The starting design was an 80-residue minibinder that lay against its target, a DUF2993 domain-containing protein from Muribaculaceae, mainly through its second helix and first strand. All structures and binding outcomes described here were computed, and none was measured.

Target sequence: MKNFITSACLFAALALVSCNDNARLAIEVQGAWTGTPENFTDNSVVTATILETFDFVSDGTVIAKGSHGGSVVIAGMITASTQVVADAGLVEPLSLTATAKSTISGTWTVIDDDEIALSLNLQSLAVDVDPSTLVVEGNVLTGNDTPKIDSIRPSVAATIGASMKRALENRYASFRHLDDVKVKGPLLKFEIGKMDCVFTRQGEAQ

Starting binder: GKVEEISFRLRYPPEDLENYSEEALEERIDFAKNLARHYLKLRLIAKGEDDLDEYDFTAEPSEENGELVISGTFTRKKRQ

Along helix 2, binder F31 sat against target V45, V46, T159 and S163, while binder H38 hydrogen-bonded to target T159 and the backbone of S155. Binder Y39 and L42 between them covered a hydrophobic patch of target V84, L94, L96, V136 and I152. Strand 1 ran beside target V84 to D87.

## Design 1: L10A+Y12P+I45Q

In strand 1, binder L10 had touched target A86, and Y12 target V45 and V84. In helix 2, I45 had rested against target D145 and K148. With all three swapped, the design was far less likely to bind, by the model, and was dropped.

No reliable pose emerged. Proline lacks a backbone NH and may have disrupted the strand, while the other swaps removed hydrophobic surface, but their effects could not be separated.

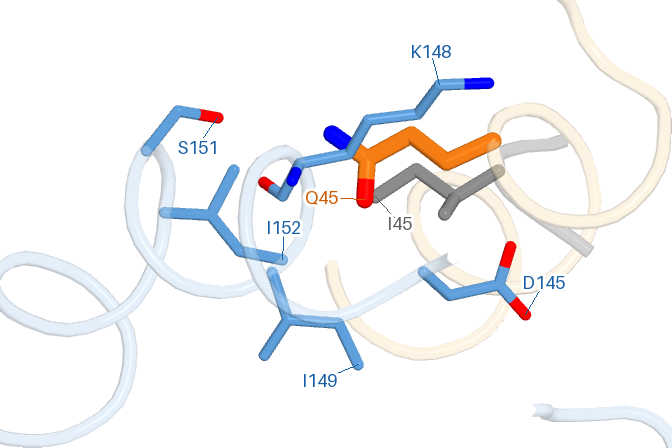
I45Q, overlaid on the earlier pose near target D145, K148 and I152, with the old side chain gray, the new one orange and target residues blue. These views use one predicted model apiece and draw its polar contacts as dashes; the description keeps to bonds found in a majority of the models.

## Design 2: R9K

Binder R9, in strand 1, had formed a salt bridge with target D87. Predicted affinity was essentially unchanged with lysine, and the start remained the baseline. K9 made the same bridge, suggesting that either positive side chain served.

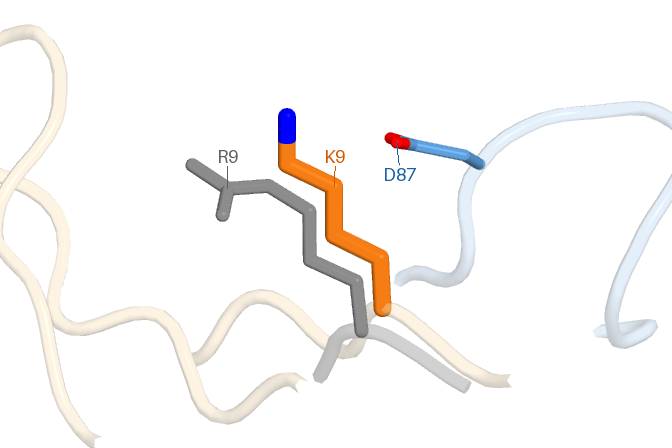
R9K beside target D87.

## Design 3: E27F+R28F

These swaps replaced charged neighbours in helix 2: E27 had formed a salt bridge with target R166, and R28 had leaned on target S44. The modelled interaction became much stronger, and this design became the baseline.

F27 lay against target A162, S163 and R166, and F28 against target V45. Binder E23 took over the pairing with R166. The rings probably extended the buried surface around binder F31 without leaving the target's arginine unpaired, although neither was tested alone.

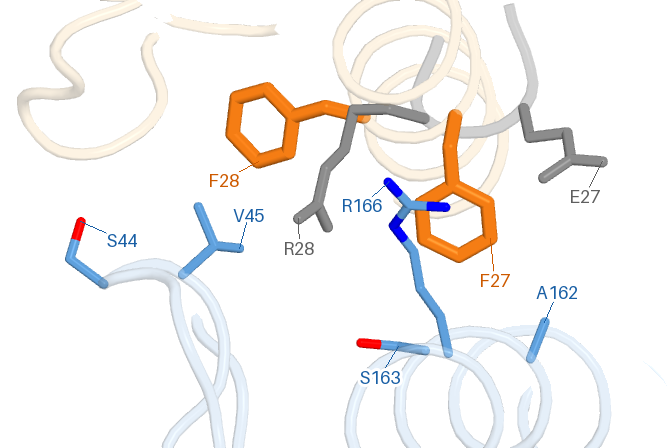
E27F+R28F with target S44, V45, A162, S163 and R166.

## Design 4: P14L+K41Q+L42I

Binder P14, in helix 1, had made no consistent target contact. In helix 2, K41 had touched target I152, and L42 had sat among target L94, V136, I149 and I152. Predicted affinity was higher, and all three swaps were carried forward.

L14 still had no steady partner, Q41 kept I152, and I42 exchanged target I149 for L141. Strand 1 also adjusted: binder F8 replaced L10 against target V84 and A86, and R9 lost a backbone hydrogen bond to target D87. Isoleucine's branched shape may have suited the hydrophobic patch, but the gain belonged to the set.

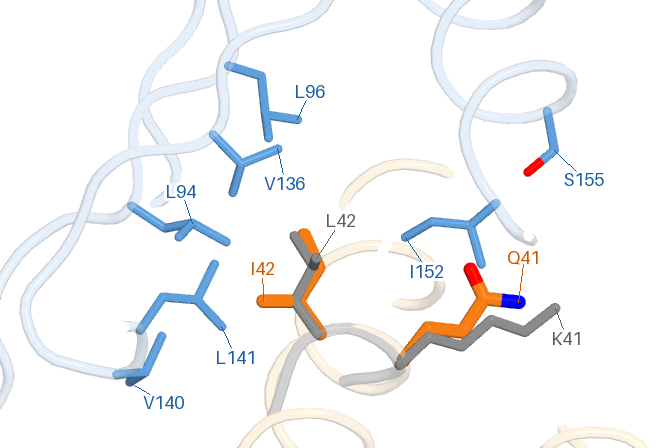
K41Q+L42I near target L94, V136, L141 and I152.

## Design 5: E23R+R43H

In helix 2, binder E23 had paired with target R166, while R43 had only grazed target V140. The swaps were predicted to impair binding and were not kept.

H43 settled against V140 and binder I42 reached target I149, but R23 now placed a positive charge close to R166. Turning an attraction into a repulsion plausibly outweighed the added packing.

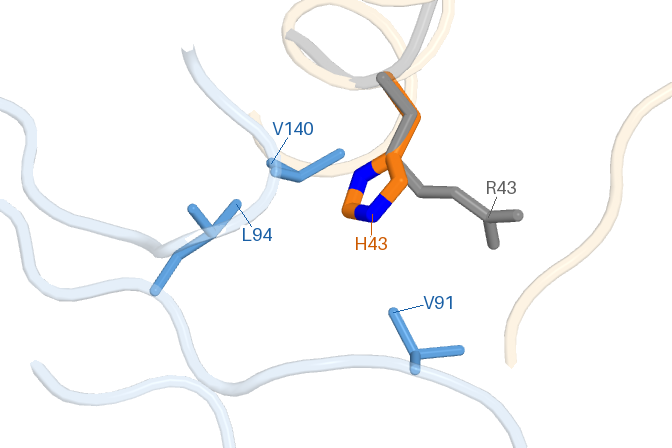
R43H with target V91, L94 and V140.

## Design 6: R9K

This swap recurred on the design 4 baseline, where binder R9 still bridged to target D87. The design was about as likely to bind as before, by the model, so the baseline stood. This time K9 hardly reached D87, implying that the salt bridge contributed little.

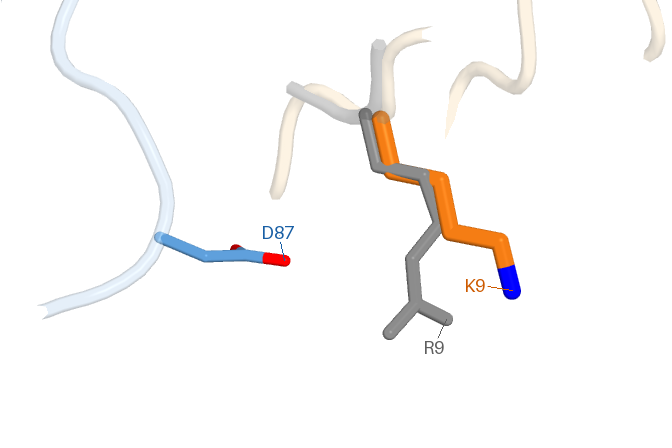
R9K and target D87.

## Design 7: F31K+Q41N

Binder F31 had lain between the target's V45 and V46 loop and its helical T159 and S163; further along helix 2, Q41 had touched target I152. Predicted affinity was far lower, and both swaps were discarded.

The binder could not be placed with confidence. Putting a charge where an aromatic ring had covered valines seemed the likeliest cause, though shortening Q41 may have added to it.

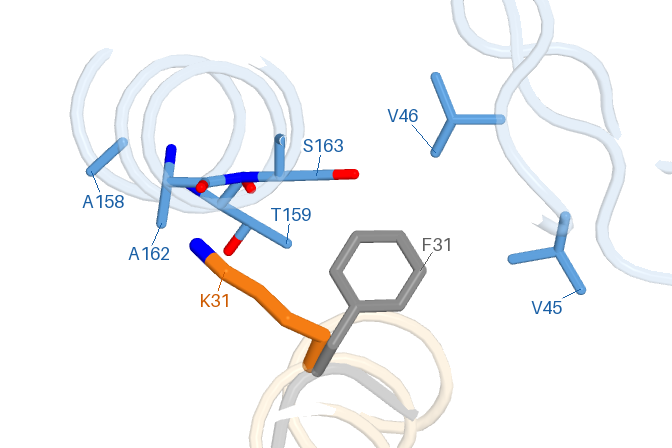
F31K, overlaid on the earlier pose among target V45, V46, T159 and S163.

## Design 8: Q41L+I42W

Both helix 2 residues had touched target I152, with I42 also meeting target L94, V136 and L141. The modelled interface deteriorated sharply, leaving the baseline in place.

There was no dependable pose from which to read contacts. Tryptophan may have been too bulky for the space isoleucine occupied, but a cost from L41 could not be excluded.

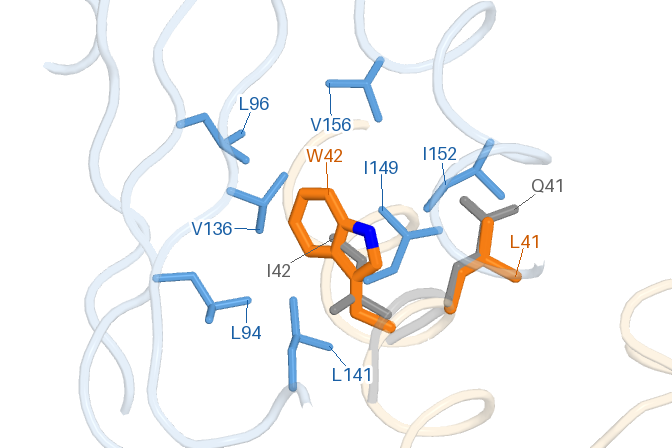
Q41L+I42W with target L94, V136, L141 and I152.

## Design 9: E23D+A24G+L35F

Along helix 2, E23 had bridged to target R166, A24 had brushed the same arginine, and L35 had contacted target V84. The modelled interaction became weaker, and the design was set aside.

D23 and G24 made only marginal contact with R166, while F35 spread across target T82, V84 and L96. That wider contact did not rescue the design. Glycine may have loosened the helix, or the ring may have crowded the interface; the salt bridge was also gone, though not necessarily at any cost.

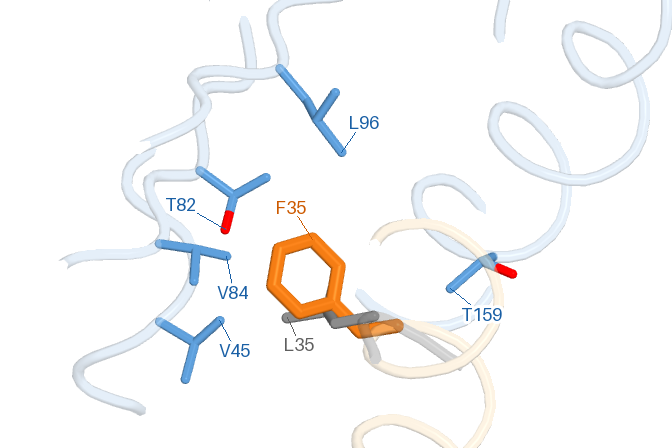
L35F near target T82, V84 and L96.

## Design 10: Y12I

Binder Y12, in strand 1, had rested on target V45. Isoleucine left predicted affinity about level and was not adopted.

I12 kept that contact. Binder D16 gained hydrogen bonds to target S44, while binder F31 and L35 lost target V45 and V84, respectively. These shifts may have cancelled, and the aromatic ring appeared dispensable here.

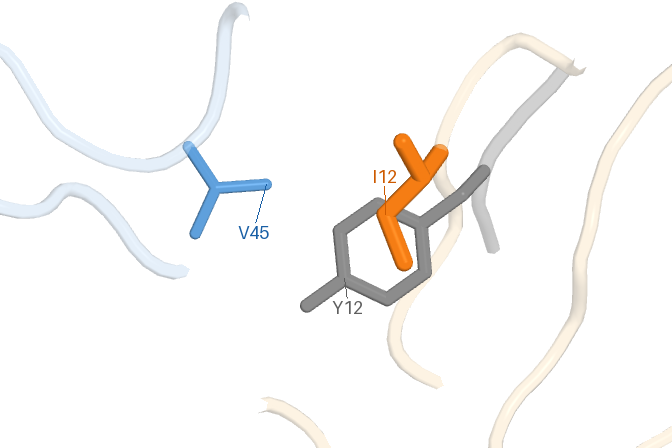
Y12I beside target V45.

## Design 11: A24S+N34L+L35M

In helix 2, A24 had skimmed target R166, N34 had touched target T159, and L35 target V84. The design was less likely to bind, by the model, and the baseline held.

S24 hydrogen-bonded to R166 and L34 stayed on T159. M35 left V84 for target T82, L96 and T159, and binder F27 lost target A162. The displaced hydrophobic contacts may have been worth more than the new bond, but no single swap could be blamed.

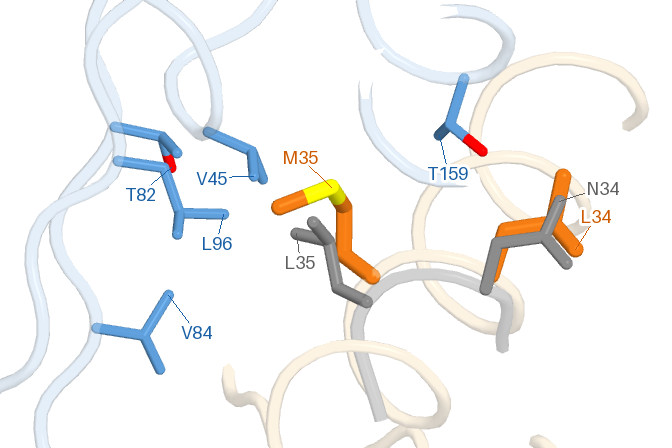
N34L+L35M with target T82, V84, L96 and T159.

## Design 12: I42F+A46N

Near the end of helix 2, I42 had nestled among target L94, V136, L141 and I152, and A46 against target V140. Predicted affinity was lower, so neither swap was retained.

F42 traded I152 for target I149, N46 scarcely met V140, and binder F31 lost target V45. As with tryptophan, an aromatic ring at position 42 may have changed how the helix seated. The polar asparagine may also have been a poor partner for valine.

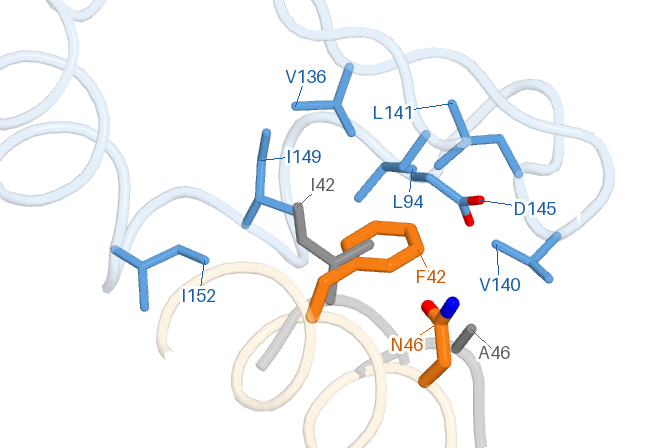
I42F+A46N near target L94, V140, L141, I149 and I152.

## Design 13: F8A

Binder F8, in strand 1, had covered target V84 and A86 since design 4. Trimming it to alanine was predicted to improve binding, and this became the baseline.

A8 made only glancing contact with target A86 and D87. However, binder L10 returned to V84, binder Y39 reached A86, and binder R9 regained its backbone hydrogen bond with D87 while losing the salt bridge. The ring had probably obstructed close pairing of the strand with the target, despite making contacts of its own.

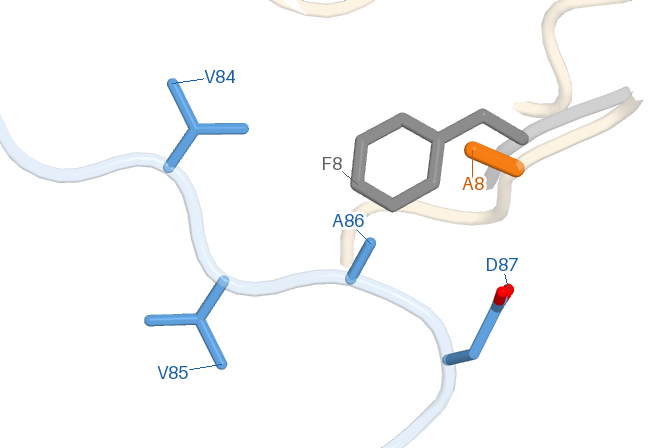
F8A with target V84, V85, A86 and D87.

## Design 14: R9K+A46G

Binder R9 had held target D87 through backbone hydrogen bonds, and A46, in helix 2, had touched target V140. The modelled interaction stayed about the same, and the baseline was kept.

K9 preserved the bonds, as expected for main-chain contacts. G46 only brushed target V140, L141 and D145, suggesting that alanine's methyl group added little.

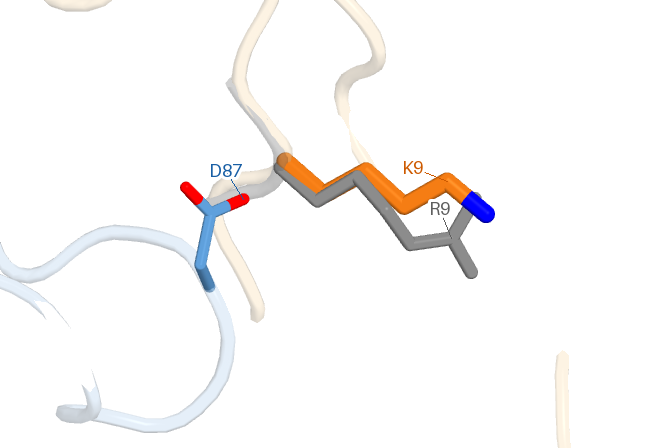
R9K next to target D87.

## Design 15: E23D

Binder E23, the helix 2 partner of target R166, was now shortened on its own. Predicted affinity showed no clear change, and glutamate stayed.

D23 hardly reached R166, so this salt bridge also seemed optional. Although the baseline differed, that pointed to A24G or L35F as the trouble in design 9, and fitted repulsion, more than a missing bridge, as the cost in design 5.

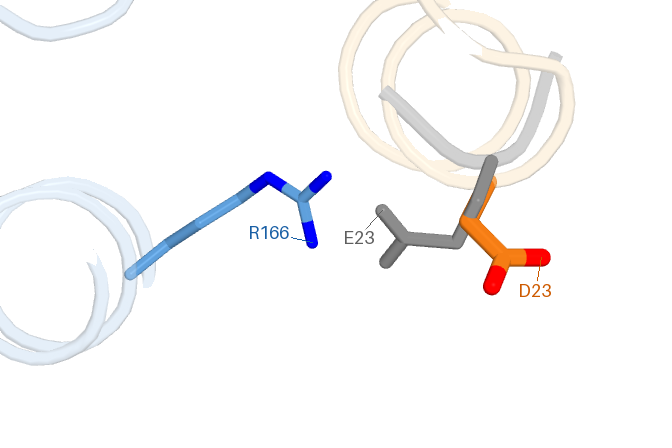
E23D beside target R166.

## The final design and what the target favored

The best overall was design 13, which carried F8A+P14L+E27F+R28F+K41Q+L42I. Its predicted affinity was far higher than the start's, and its interface was modelled with confidence.

Final binder: GKVEEISARLRYPLEDLENYSEEALEFFIDFAKNLARHYLQIRLIAKGEDDLDEYDFTAEPSEENGELVISGTFTRKKRQ

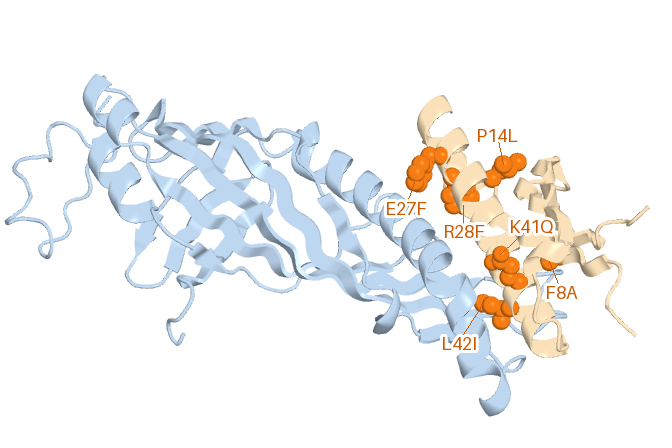
The final complex, with the target pale blue, the binder pale orange and side chains changed from the start as orange spheres.

The predictions favored a largely hydrophobic face on helix 2, with side chains sized to each site. Phenylalanines at binder positions 27, 28 and 31 covered target V45, V46 and the helix from T159 to R166. Further along, aliphatic L35 suited target V84, and I42 suited target L94, L141 and I152. Binder H38 supplied hydrogen bonds and Y39 aromatic packing, though neither was varied. On strand 1, the model preferred a small residue at position 8, which apparently let L10 and the backbone of position 9 meet the target. The salt bridges to target D87 and R166 seemed to matter little.

The predictions argued against a positive charge at binder position 23 or 31, aromatic bulk at 42, replacing L35 with phenylalanine or methionine, and proline at 12. Each of those cautions came from combined swaps, so they were less certain than the preference for alanine over phenylalanine at position 8.